# Mutating a nanobody against ribosomal protein bS16

The target is small ribosomal subunit protein bS16 from Gammaproteobacteria.

Target sequence: MVKIRLSRGGAKGRPFYHIIVTDGRNARDGRNIERVGYFNPIAAGKDVRLELDTAKVKAWVEKGAQMTEKVKSLYKEANKKAA

Starting nanobody, numbered sequentially along the chain: QVQLVESGGALVQPGGSLRLSCAASGFTDRFYTDRWYRQAPGKEREWVATITSILREKAYEDSVKGRFTISRDDARNTVYLQMNSLKPEDTAVYYCAKGEVPFTPGGPYTSWGQGTQVTVSS

Predicted structure:
Amino acid sequence: MVKIRLSRGGAKGRPFYHIIVTDGRNARDGRNIERVGYFNPIAAGKDVRLELDTAKVKAWVEKGAQMTEKVKSLYKEANKKAA
Amino acid sequence: QVQLVESGGALVQPGGSLRLSCAASGFTDRFYTDRWYRQAPGKEREWVATITSILREKAYEDSVKGRFTISRDDARNTVYLQMNSLKPEDTAVYYCAKGEVPFTPGGPYTSWGQGTQVTVSS
């Protein structure tokens, strides 16, 4: 089962997430296929909060990939920015 | 390894305009940011502007909003800073930077140019 989910990539106390496509029976056990974006929940000033390749996410979802709830929320946010 | 070369710095009068260029060579990660920083004499290097690689979102330090515009030409792999209504306070060495996210100024995946001098004076 292919999932699109957050993967913690930041240092301790400095949350930062990659948005990745994984393949496996369990999203936590899945193999990382590719990165499609990132999310910085503490972004301020010079920092970028969200970047997401919405065309690539759409293509994966059309092939049956499932987004986590947080990824769905970020996908909506990114689509508003791309519009 | 990414190499960055700034150009376009000059001496200009207050109220004048300049366009800085930052030409990049070498490969880059798909997810990166391009940024401009500046360092005035006796001050710490400060962030000026950011443009994102995918959504092309732009952000500016408050003192330059409405006067400076960051942009990117993908065909030339070049980032620009259009500076209008220049003030003496804008006098600094301007540096471009390109780095993978999360952006870390001193990190191993962050490249800096050598800088270009902008002087705003009568």

All structures and binding outcomes here are computed predictions, not measurements.

## Contacts across the binding loops

The first step, R30H in the binder's CDR1 loop, computes as flat for binding against the starting design. Arg30 makes a salt bridge with target Asp53 and a hydrogen bond to the backbone of target Arg35, but sits near the like charge of target Lys56. Histidine simply packs against Asp53, so relief from repulsion may offset the lost bonds. Arg30 stays.

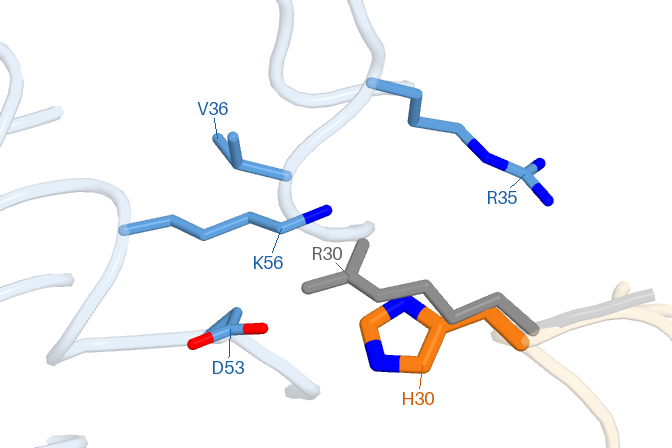
R30H beside target Arg35, Asp53 and Lys56, with the old side chain gray, the new one orange and target residues blue. Each close-up shows one of several predicted models, with close polar atoms joined by dashes; the discussion ignores those that don't recur across predictions.

P108F, in CDR3, is predicted to be favorable for binding. Pro108 has no lasting contact with the target, whereas phenylalanine reaches target Phe16, and pairing these aromatic rings plausibly buries nonpolar surface.

Elsewhere, binder Thr33 gains contact with target Val48, and binder Val101 gains a backbone hydrogen bond to target Arg35. Binder Leu55 trades packing against target Glu51 for Ala78, while binder Pro102 leaves Phe16. P108F is carried forward in the best design so far.

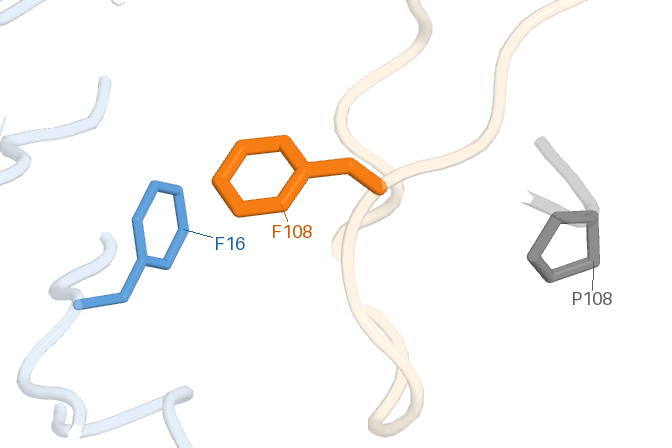
P108F beside target Phe16, with the old binder overlaid on the new pose.

The T52S variant, in CDR2, is predicted to bind no differently from the best design so far. Serine keeps threonine's hydroxyl, its hydrogen bond to target Glu51 and its contact with target Val48, but stops packing against Glu51. Other contacts shift both ways: binder Arg35 gains a salt bridge with target Asp47, for example, while binder Phe103 loses target Ile20 and Arg35. Thr52 stays.

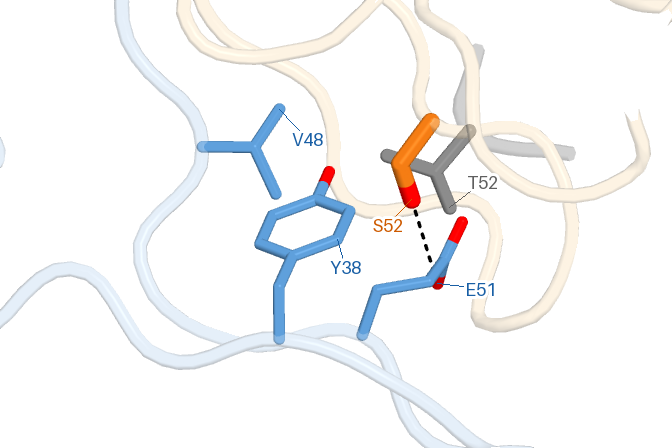
T52S with target Tyr38, Val48 and Glu51.

## CDR1 and the target strand around Arg35

With R30W in place, predicted binding is much weaker than for the best design so far. Tryptophan cannot replace arginine's salt bridge to target Asp53, and its bulky ring may fit this polar spot poorly. That remains a guess, because the variant cannot be placed reliably on the target.

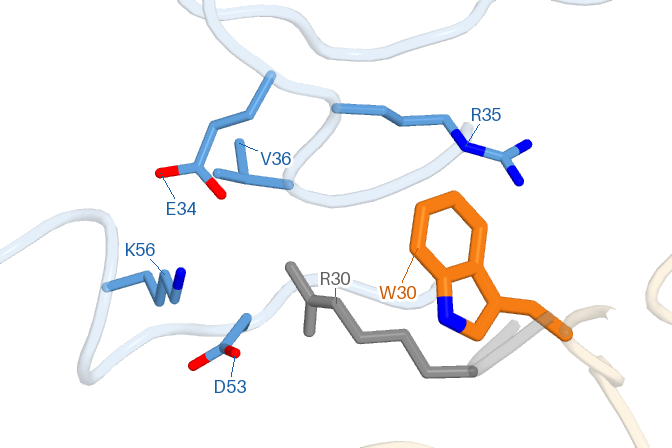
R30W overlaid on the earlier design's pose, near target Arg35, Asp53 and Lys56.

When it comes to D29Y, modelled binding gets worse. Binder Asp29 forms a salt bridge with target Arg35, while tyrosine finds no stable partner. The likely cost is a charge pair given up with nothing in return.

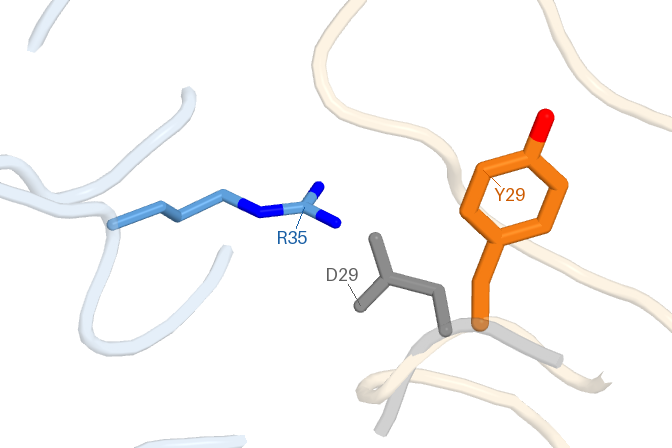
D29Y next to target Arg35.

Computed against the best design so far, R30E is strongly negative for binding. Glutamate does form a salt bridge with target Lys56, but arginine's bonds to target Asp53 and the Arg35 backbone are gone. It also brings a negative charge near Asp53, which appears to be the more important of the two charged partners.

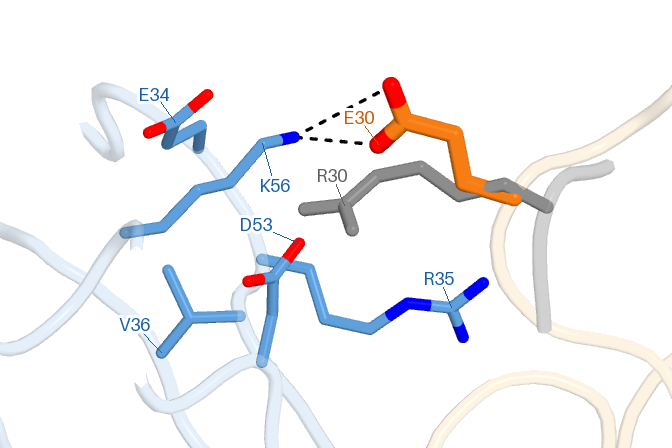
R30E among target Glu34, Arg35, Asp53 and Lys56.

F31N is expected to be highly unfavorable for binding. Binder Phe31 lies across target Arg35, Val36, Gly37 and Tyr38, where glycine's lack of a side chain can let a flat ring approach the strand closely. The asparagine variant has no dependable modelled position, but a small polar group probably cannot cover that surface.

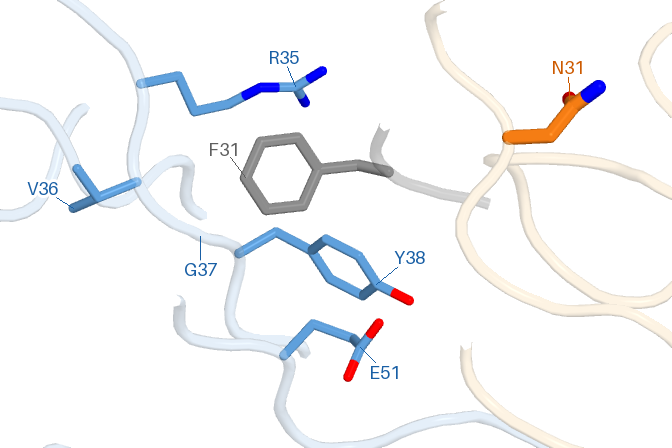
F31N overlaid on the earlier design's pose, along target Arg35 to Tyr38.

## CDR2 at target Glu51, CDR3 at target His18

The T52N variant is predicted to bind about as well as the best design so far. Asparagine preserves the packing against target Val48 and Glu51 and the hydrogen bond to Glu51, and adds one to the backbone of target Leu50. This and a few gains nearby bring no clear benefit, perhaps because polar groups must shed water to bond with each other. The mutation is not kept.

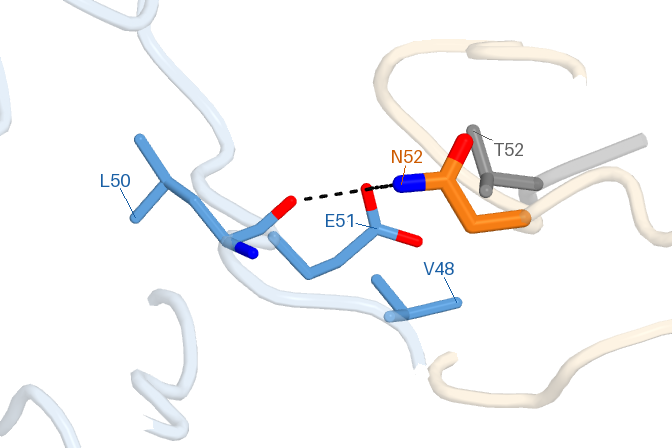
T52N with target Val48, Leu50 and Glu51.

With I54T in place, computed binding is far weaker. Both residues bond to target Glu51 through their backbone and touch target Asp53, but only isoleucine also packs against Glu51. Even a charged side chain has a hydrocarbon stem, and the smaller, more polar threonine may leave it uncovered.

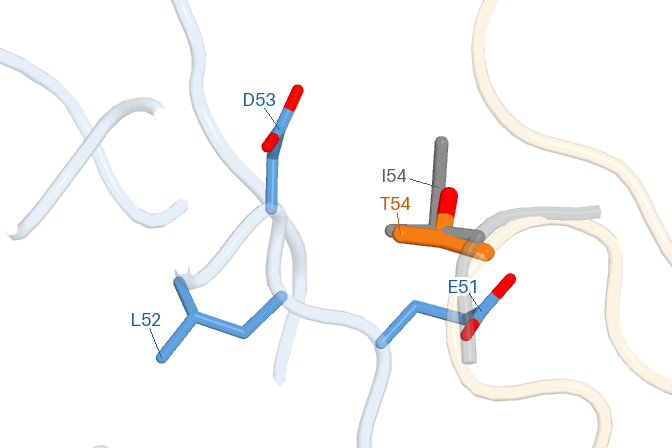
I54T beside target Glu51, Leu52 and Asp53.

As for F103H, in CDR3, predicted binding gets worse. Binder Phe103 rests against target His18, Ile20, Asn32 and Arg35, and histidine exchanges that packing for a hydrogen bond to Arg35. Binder Pro105 and Gly106 pick up contacts with target Gly9, but these apparently do not make up for the nonpolar ring.

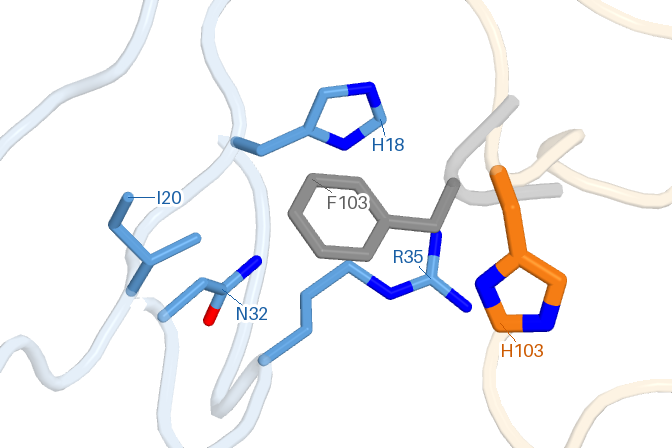
F103H among target His18, Ile20, Asn32 and Arg35.

Back in CDR2, I54W computes as strongly negative for binding relative to the best design so far. Isoleucine fits against target Glu51 and Asp53, whereas the tryptophan variant yields no trustworthy arrangement to inspect. Together with I54T, this suggests that the site needs a particular size and shape as well as nonpolar character.

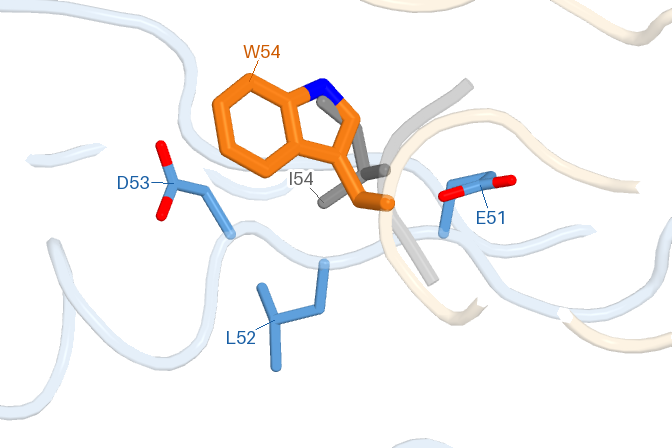
I54W with target Glu51, Leu52 and Asp53.

P102W, in CDR3, is predicted to be unfavorable for binding. Proline only grazes target His18 and Arg35, and the much larger tryptophan does the same. The contacts do not explain the loss.

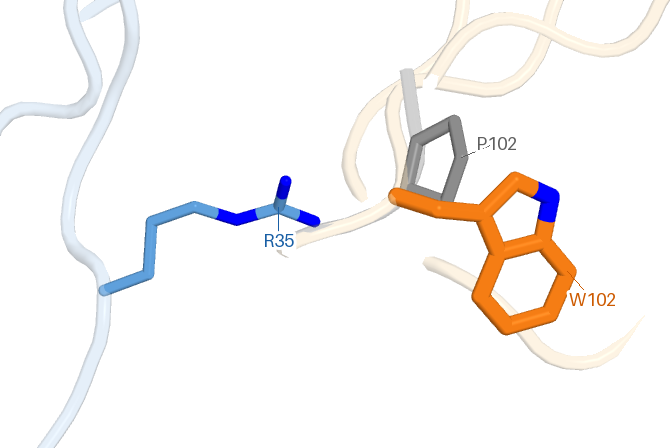
P102W near target Arg35.

The F103Q variant is modelled as a weaker binder than the best design so far. Like histidine, glutamine hydrogen-bonds to target Arg35 but gives up the packing across His18, Ile20, Asn32 and Arg35. Both polar replacements point to the same inference: covering this patch matters more than making a hydrogen bond to it.

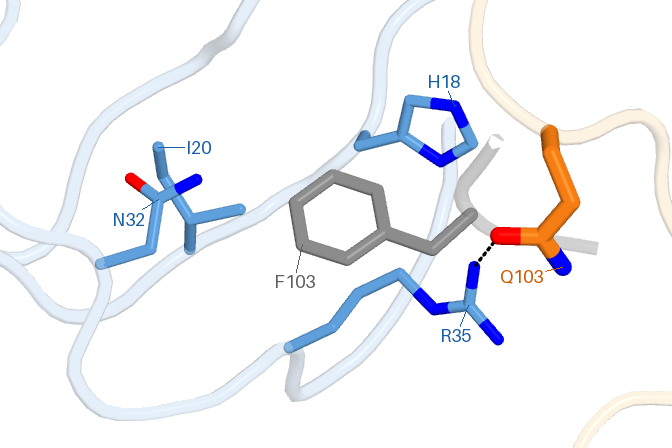
F103Q among target His18, Ile20, Asn32 and Arg35.

With P102A in place, predicted binding is weaker. Where proline makes only glancing contact, alanine's backbone hydrogen-bonds to target His18, but neighboring binder Phe103 loses its contact with target Ile20. A small change in loop shape may be unseating that ring.

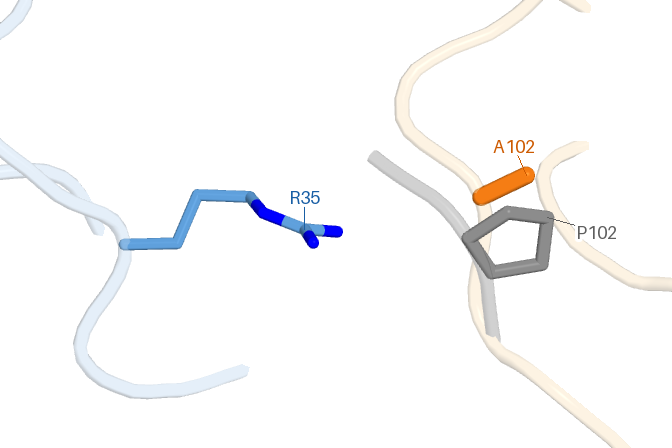
P102A near target Arg35.

Turning to T52P, in CDR2, predicted binding gets much better. Proline still packs against target Val48 and Glu51, although the side-chain hydrogen bonds from binder positions 52 and 53 to Glu51 both disappear. Meanwhile, binder Arg35 gains packing against target Lys46, binder Thr50 bonds to that lysine's backbone, and binder Leu55 reaches target Leu50.

Each of those gains also appears with serine or asparagine at position 52, without benefit, so contacts alone do not explain the result. Proline's ring restricts the backbone and may hold CDR2 in a shape that suits the target. T52P joins P108F in the best design so far.

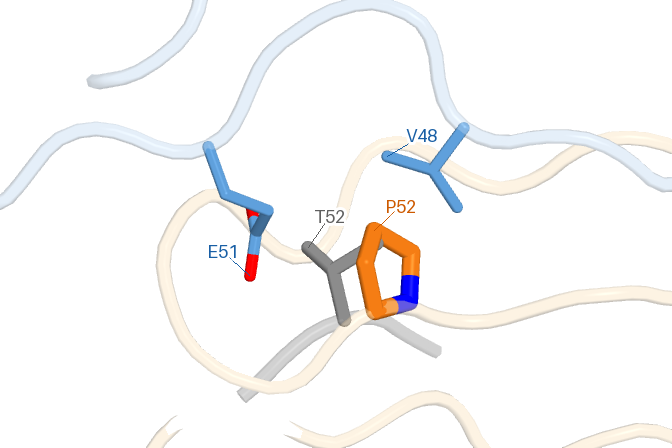
T52P against target Val48 and Glu51.

## Around target Asp53 and Arg35

Computed against this updated design, R30N is negative for binding. Here binder Arg30 packs against target Asp53 and forms a salt bridge with it, while the shorter, neutral asparagine makes no persistent contact. Since the tolerated histidine still touches Asp53, keeping a suitable partner for that residue seems to matter.

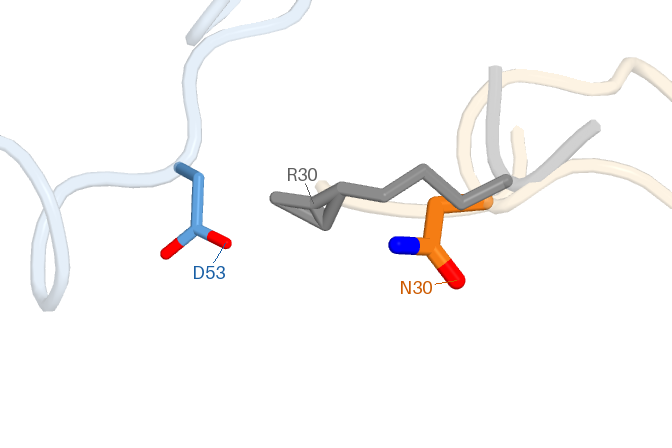
R30N beside target Asp53.

P102S is predicted to be neutral for binding. Proline brushes target His18 and Arg35, and serine brushes only His18. Proline is therefore not essential in this design, though these faint contacts do not show why serine is tolerated when alanine, tried before T52P, is not. Pro102 stays.

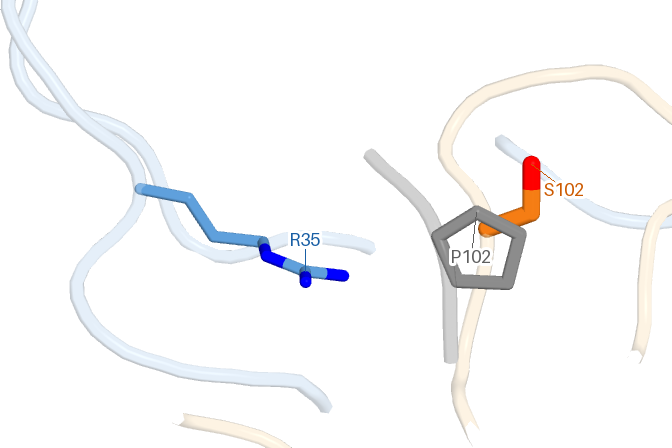
P102S near target Arg35.

## What bS16 wants from a binder

The best design overall carries T52P/P108F and is predicted to bind far better than the starting nanobody, with a confidently modelled interface.

Final sequence: QVQLVESGGALVQPGGSLRLSCAASGFTDRFYTDRWYRQAPGKEREWVATIPSILREKAYEDSVKGRFTISRDDARNTVYLQMNSLKPEDTAVYYCAKGEVPFTPGGFYTSWGQGTQVTVSS

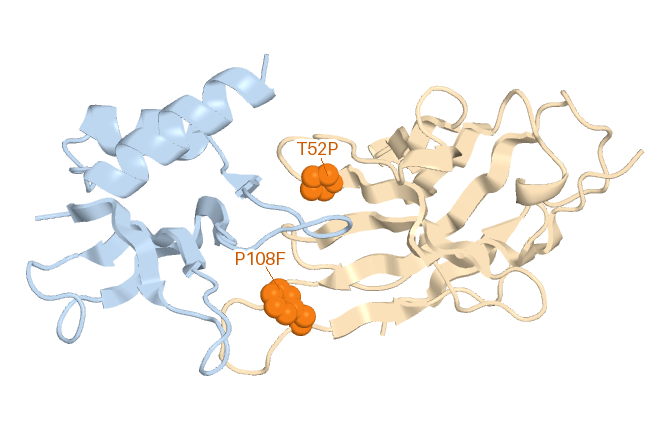
The whole final complex, with the target pale blue, the binder pale orange and the T52P/P108F side chains as orange spheres.

The predictions favor aromatic rings on three target patches: binder Phe31 along Arg35 to Tyr38, binder Phe103 over His18, Ile20, Asn32 and Arg35, and binder Phe108 against Phe16. They also favor matched charges in CDR1, with Asp29 facing target Arg35 and Arg30 facing target Asp53, though histidine is tolerated at position 30.

In CDR2, they favor proline at position 52 and the medium-sized, nonpolar isoleucine at 54, with the backbone of binder residues 53 to 55 bonding to target Glu51. Binder Arg35, Trp47 and Thr50 also meet target Lys46, and binder Glu57 pairs with target Lys81, but no step tests those positions.

The changes to avoid, according to the predictions, are polar replacements for Phe31, Ile54 or Phe103, tryptophan at 30, 54 or 102, alanine at 102, tyrosine at 29, and glutamate or asparagine at 30. On this target, an added hydrogen bond appears to be worth less than well-fitted packing and a suitable loop shape.